The target was the flagellar assembly factor FliW from Alphaproteobacteria.

Target sequence: MISHTIKYELRKDPFVTIINQFGEIEINLENQIIFPHGMIGMPDCKHFCLANINVEKFKYFKLLQGVVDTKLSFLTLPILIHNKFIDSSDLEKACNVLGIKVEDVAILLIASTKITDEGKKIVVNARAPIFIDSTAKAAIQYVIPETKYNIQHIID

Starting minibinder sequence: MEVRFIKDENGKLKAIKVIIFDEDGRVLSVKEHEAKNFKDVKPEEFKFMAVQVAENYGIPDVDESDFEEIKATPSEVVFRLVR

Predicted starting complex, target first:
């Protein structure tokens, strides 16, 4: 179902609708984000768009949606350089290593669920954030060297 | 799934190889990812990195206890997801 709603042809109308478990997702193919090295363990998954999720429970999240492999979607939490998950100094150091200007960076934490003794929790990956260079429209999933950050950081 | 951590001659991470199997145990895919942006991940963190790979592949609720080390040599360390 989802595969027939996406055309990989570039056209005059860059907007494409994908229907998946998050509902109707509109992407703008002219605003692609390229991962030159893919995601960790997935070197060939390079072409994504950010999309809004029109569901109240996910209003603070964005969908990082594959545009070549349309079955590939990542629920992500955008964060500012000053945030409650990762010290800003550690993020600024990562930006310096990656060659991304802090004023040009967008940072996403991949979100998922974890079953705990206290029930099902939403977690974010604070150890391997996605760093987007908004000027280059390119991104990288980078394991920050500070080991105190958790791949499954509980947020609820 | 298996996640293989391939080391260089100095013991540093050179690449991650991800192997996916079908229900009959046949290899369905093999992806090798050169460790340019994660080369400084140390061997004591390899199992944690296997969890990171499983998360990227959409396998839910995975932690380190779900991986078994099945091989460790000077050239590689191999973890297998056992659930």
């Amino acid at each position: 179902m989802i595969s027939h709603t996406i055309k990989y042809e570039l056209r005059k109308d860059p907007f494409v609708t994908i229907i998946n478990q998050f509902g109707e997702i509109e992407i703008n193919l002219e605003n692609q984000i390229i991962f030159p090295h893919g995601m960790i363990g997935m070197p060939d998954c390079k072409h994504f768009c950010l999309a809004n999720i029109n569901v109240e429970k996910f209003k603070y999240f964005k969908l990082l949606q594959g545009v070549v492999d349309t079955k590939l979607s990542f629920l992500t939490l955008p964060i500012l350089i000053h945030n409650k998950f990762i010290d800003s100094s550690d993020l600024e150091k990562a930006c310096n290593v990656l060659g991304i200007k802090v004023e040009d960076v967008a940072i996403l934490l991949i979100a998922s669920t974890k079953i705990t003794d206290e029930g099902k929790k939403i977690v974010v990956n604070a150890r391997a954030p996605i760093f987007i260079d908004s000027t280059a429209k390119a991104a990288i999933q980078y394991v920050i060297p500070e080991t105190k950050y958790n791949i499954q950081h509980i947020i609820d | 799934m298996e996640v293989r951590f391939i080391k260089d001659e100095n013991g540093k991470l050179k690449a991650i190889k991800v192997i996916i199997f079908d229900e009959d145990g046949r290899v369905l895919s093999v992806k090798e990812h050169e460790a340019k942006n994660f080369k400084d991940v140390k061997p004591e963190e390899f199992k944690f990195m296997a969890v990171q790979v499983a998360e990227n592949y959409g396998i839910p609720d995975v932690d380190e206890s779900d991986f078994e080390e099945i091989k460790a040599t000077p050239s590689e360390v191999v973890f297998r997801l056992v659930r």

All structures and effects on binding below came from computational prediction, and none was measured.

The first candidate, H33Y/Q52K/D61G, was predicted to be a large setback. In the starting binder, H33 on strand 3 hydrogen-bonded to the backbone of target H37, M39 and G41. Q52 on helix 1 lay against target I40 and I151 and bonded to N125, while loop residue D61 bonded to the backbone of target I115. The variant could not be placed reliably, and no single mutation could be blamed.

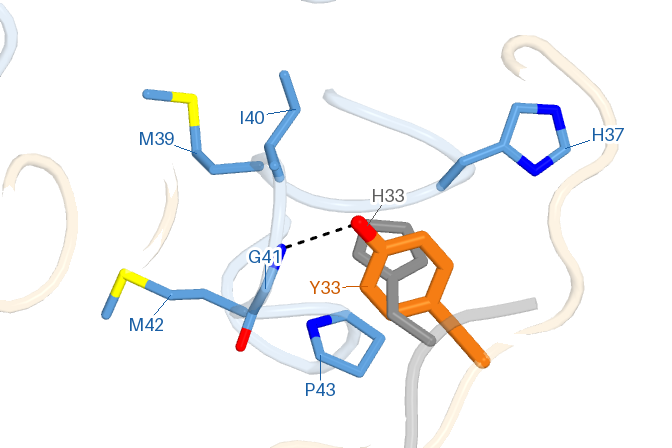
H33Y beside target H37 and M39 to P43, with the old side chain gray, the new one orange and target residues blue. The close-ups each come from a single predicted structure, whose polar contacts are dashed; the description keeps to bonds found in a majority of the models.

The E55K/N56E/D61G change severely hurt predicted binding. On helix 1, E55 had only grazed the target, but N56 had hydrogen-bonded to the target's I40 backbone and to Q141. The binder adopted a different pose, with E56 brushing target T5, I6 and Y8, and K55 and G61 making no lasting contact.

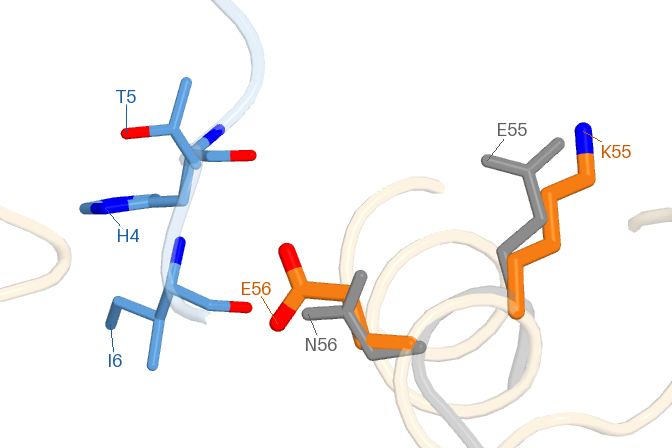
N56E and E55K near target H4, T5 and I6, with the old binder laid onto the new pose.

The M49I variant kept its predicted affinity. This helix 1 methionine touched target I40 and V143, whereas the shorter, branched isoleucine reached only V143. Binder H33 also lost its bond to target M39, and binder V41 its contact with V143. These losses appeared tolerable, and the starting design remained the current lead.

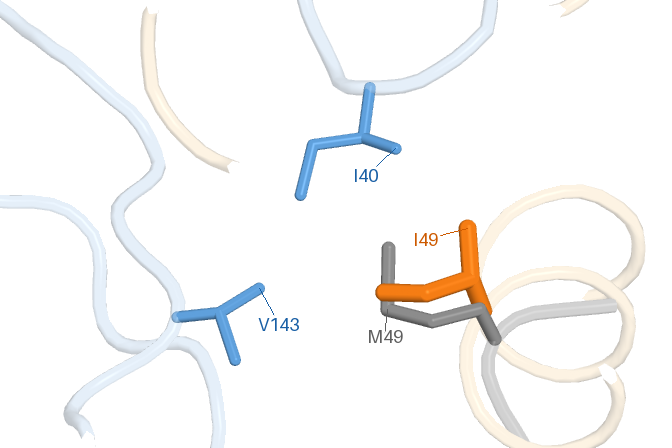
M49I with target I40 and V143.

For Y57R, the prediction was a large setback. On helix 1, Y57 had rested against target G41 and M42 and hydrogen-bonded to the G41 backbone. Arginine yielded no dependable pose, suggesting that a flexible, charged chain could not replace a flat ring against this loop.

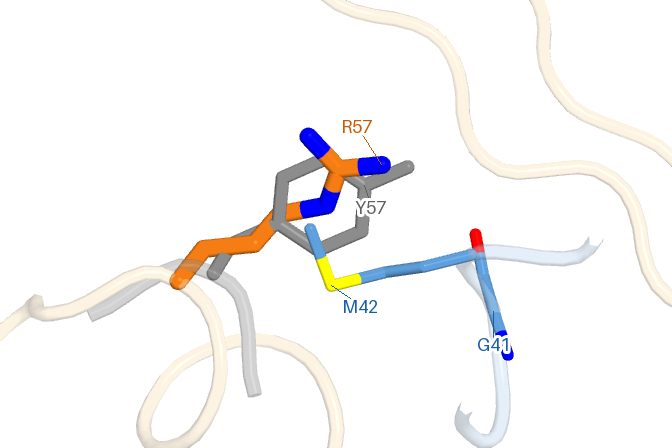
Y57R near target G41 and M42, with the variant laid onto the earlier design's pose.

The E32M/V41A/E55F change weakened modelled binding. Binder position 32, on strand 3, still only skimmed target P43, and F55 gained packing against target I110, S112 and N125. However, shortening binder loop residue V41 removed its contact with target V143, and binder M49 lost both I40 and V143. These hydrophobic losses may have outweighed the new ring's contacts.

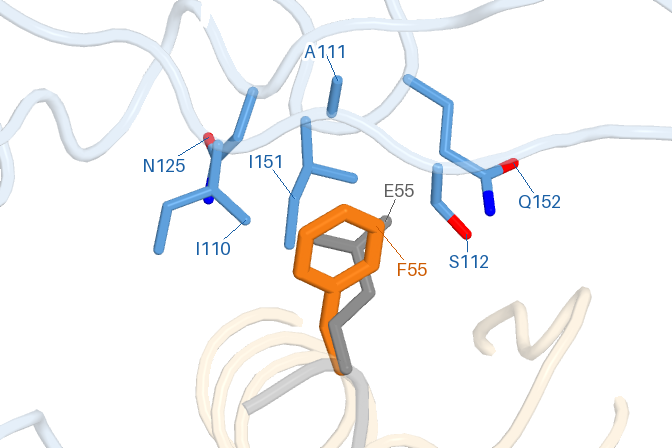
E55F among target I110, S112, N125, I151 and Q152.

The F48K/Q52K/Y57I variant lost predicted affinity. On helix 1, F48 had packed against target R127 and I151. The pose changed, leaving both lysines without stable contacts and I57 against target Y8. Lysines near the positive R127 and nonpolar I40 were plausibly unfavorable, although the loss of binder Y57 could also have contributed.

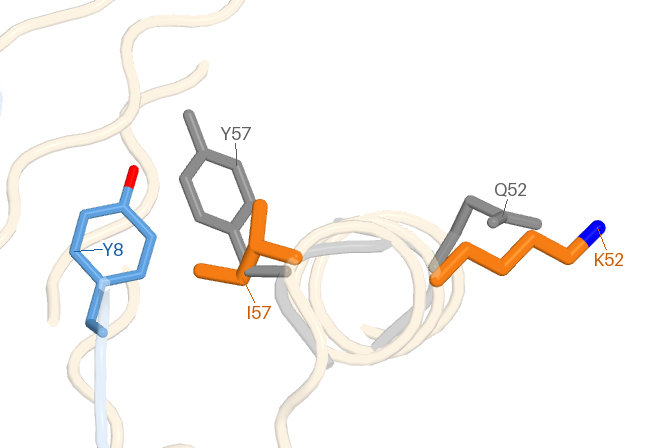
Q52K and Y57I with target Y8, the old binder laid onto the new pose.

N56H was computed to be a major setback, and no trustworthy complex emerged. This single mutation isolated the importance of the binder's asparagine, whose compact amide probably met the target's I40 backbone and Q141 in a geometry that a bulkier ring could not reproduce.

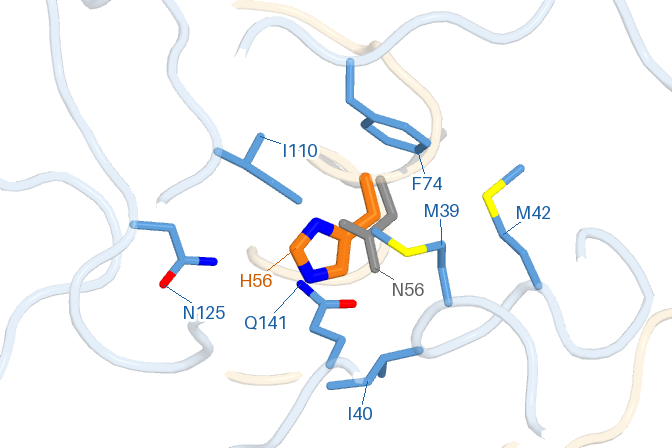
N56H near target M39, I40, M42, F74 and Q141, with the variant laid onto the earlier design's pose.

The E45D/N56D/D63T change greatly impaired predicted binding and left the pose uncertain. On helix 1, E45 had formed a salt bridge with target R127, while loop residue D63 had only brushed target K114. Aspartate resembles asparagine in size but lacks its hydrogen-bond donor, which made N56D a plausible, though unisolated, cause.

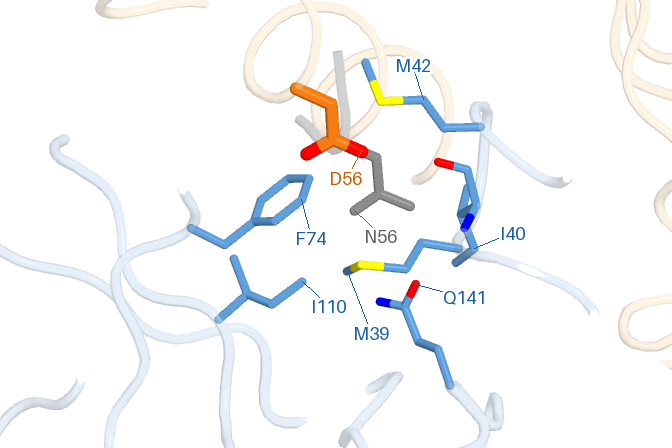
N56D with target M39, I40, M42, F74 and Q141.

The D63S variant retained its modelled affinity. Serine gave up the marginal contact with target K114, which seemed to contribute little in this design.

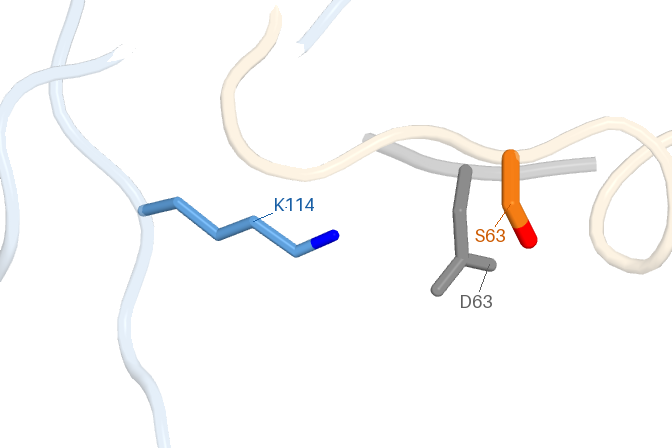
D63S with target K114.

E45W was a neutral change in the prediction. Tryptophan exchanged the salt bridge with target R127 for packing against target V143 and P145. Binder V41 and M49 lost V143, while binder Q52, V53 and E55 gained contacts with target A128, I40 and N125, respectively. Gains and losses apparently balanced, and the starting design stayed in the lead.

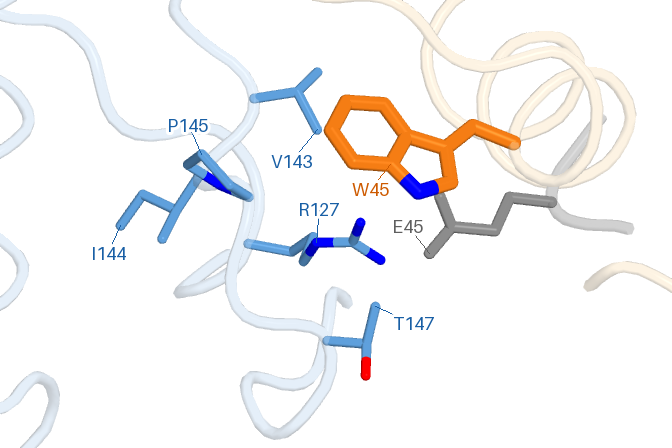
E45W with target R127, V143, I144, P145 and T147.

The E32N/H33Y/G58Q change helped predicted binding, and this candidate became the current lead. Binder Y33 traded histidine's hydrogen bonds for broad packing across target H37, M39, I40, G41 and P43. In the loop after helix 1, Q58 reached the backbone of target S73 with a hydrogen bond, where glycine had made no steady contact. N32 remained peripheral. Credit could not be divided, but the first candidate's failure now seemed more likely to involve Q52K or D61G than H33Y.

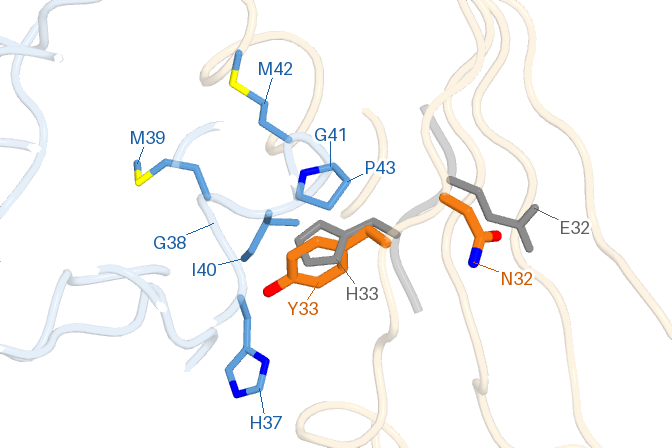
H33Y and E32N beside the target segment from H37 to P43.

The Q52L variant of this lead gained predicted affinity and was carried forward. Leucine kept the packing against target I40 and A128 but gave up the N125 hydrogen bond and the I151 contact. Binder V51 picked up I151, binder E55 switched its bond from target N125 to Q152, and binder D61 regained its bond to target I115. The largely nonpolar site probably suited leucine better than an amide, consistent with both Q52K candidates faring poorly.

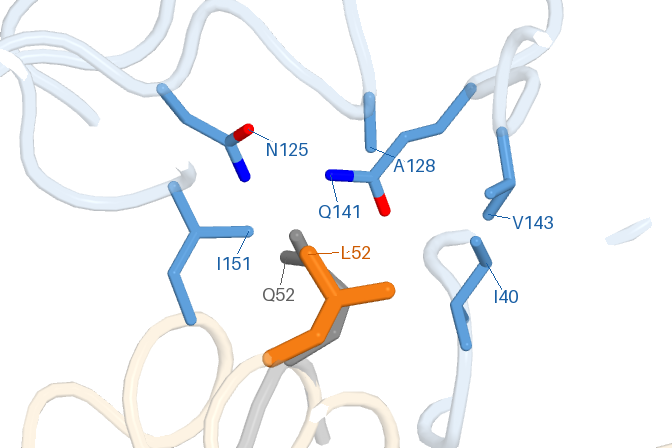
Q52L among target I40, N125, A128, V143 and I151.

For N32T/Y33F/N56K, the computed outcome was a large setback. Binder T32 stayed peripheral, and F33 lost target H37 and G41. K56 still bonded to target Q141 and lay against M39, M42 and F74, but no longer bonded to the I40 backbone. The salt bridge from binder E45 also disappeared. Lysine's charge beside nonpolar residues may have been costly, in line with the other replacements of N56.

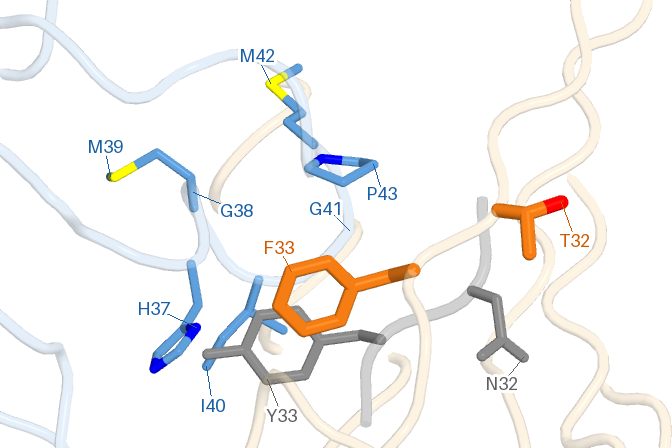
Y33F and N32T beside target residues H37 to P43.

The Y33F/Q58N/D63S change hurt modelled binding. Without the hydroxyl, binder F33 no longer reached target H37, and the shorter N58 lost the bond to target S73. S63 removed a salt bridge that D63 formed with target K114 in the current lead, so the earlier neutrality of D63S need not have applied. Any of these losses could have mattered.

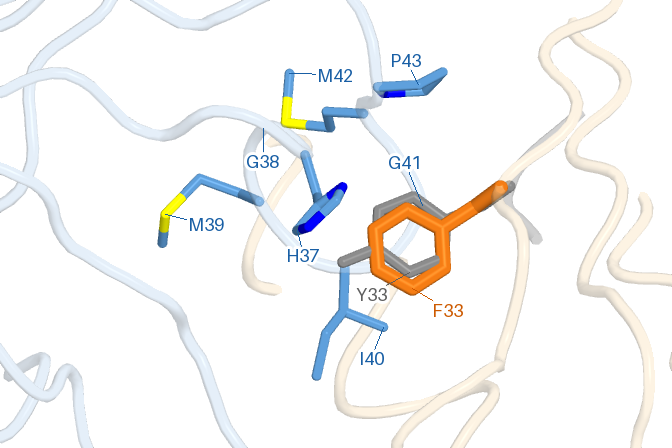
Y33F against target H37, M39, I40, G41 and P43.

The L13I/N37Q/Y57I variant lost much of its predicted affinity. Binder loop position 13 remained off the interface. Q37, in another loop, added target I140 and a backbone-to-backbone bond with V143 to its Y142 contact. I57 kept target M42 but lost both the packing and the hydrogen bond at G41. Given the Y57R result, removing the tyrosine was the likeliest cause.

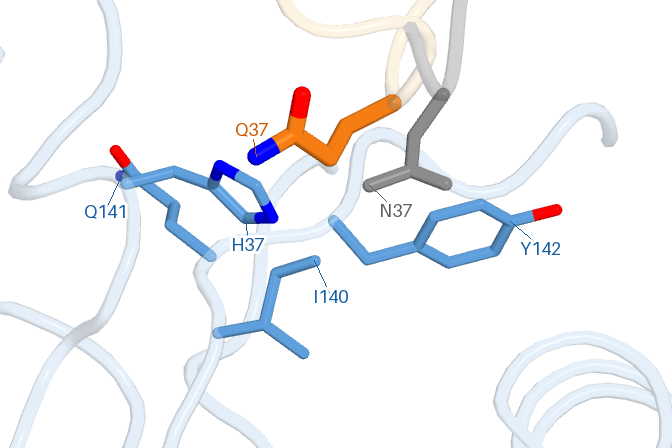
N37Q with target H37, I140, Q141 and Y142.

M49I, made this time on the current lead, was again predicted to be neutral and was not kept. Both side chains touched target V143, so either hydrophobic residue appeared adequate.

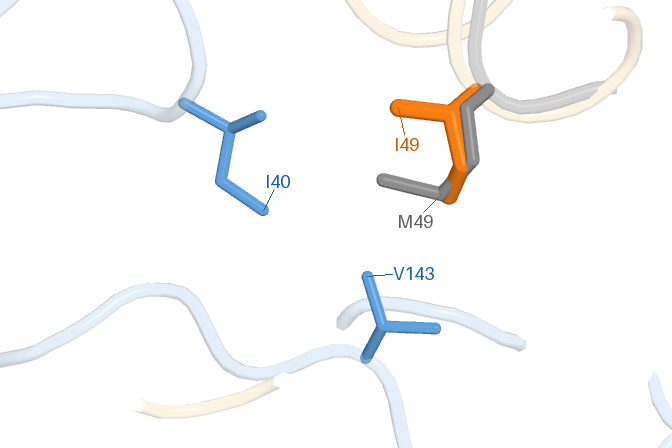
M49I beside target I40 and V143.

The I16L/F48E/E55L change improved predicted binding and was retained. Binder E48 formed a salt bridge with target R127 while still packing against I151, a charge match opposite to that of F48K. L55 kept its packing on target Q152, whose hydrogen bond passed to binder D63. L16, on strand 2, only grazed target I40, as isoleucine had. The salt bridge was a plausible source of the gain, but it was not tested alone.

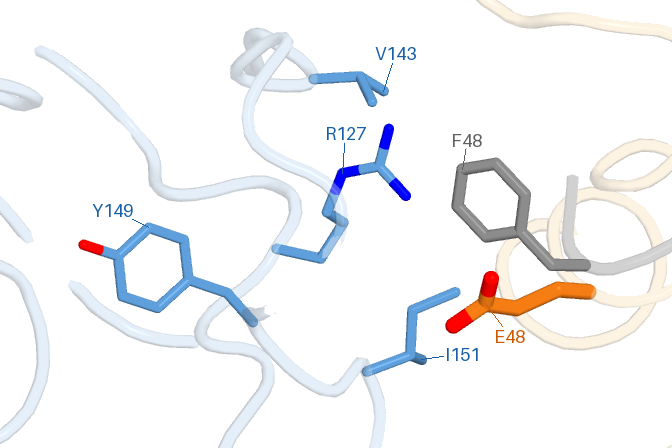
F48E with target R127, V143, Y149 and I151.

This candidate was the best overall. It carried I16L/E32N/H33Y/F48E/Q52L/E55L/G58Q, had a confidently modelled interface and was predicted to bind far better than the starting design.

Final sequence: MEVRFIKDENGKLKALKVIIFDEDGRVLSVKNYEAKNFKDVKPEEFKEMAVLVALNYQIPDVDESDFEEIKATPSEVVFRLVR

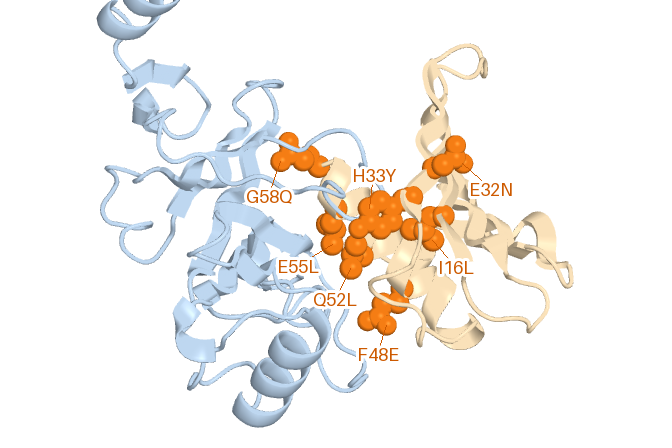
The final complex, with the target pale blue, the binder pale orange and side chains that differ from the start as orange spheres.

The predictions favored a binder that closely fitted the target loop from H37 to P43. The clearest requirements were binder N56, bonding to the target's I40 backbone and Q141, and binder Y57, lying on target G41 and M42. Every candidate that replaced either fared worse. Leucine at binder position 52, against target I40, was the only gain isolated by a single mutation. Hydrophobic side chains at binder positions 38, 41 and 49 covered target V143, with methionine or isoleucine serving at 49.

With support only from combined mutations, the predictions also favored binder Y33 across the same target loop, Q58 reaching target S73, E48 joining E45 at target R127, and L55 against target Q152. Binder D61 and D63 supplied polar contacts to target I115 and K114. Lysine at binder positions 48, 52, 55 or 56, glycine at 61 and phenylalanine at 33 appeared only in poorer candidates and seemed best avoided, as did adding peripheral contacts at the expense of N56, Y57 or the hydrophobic center.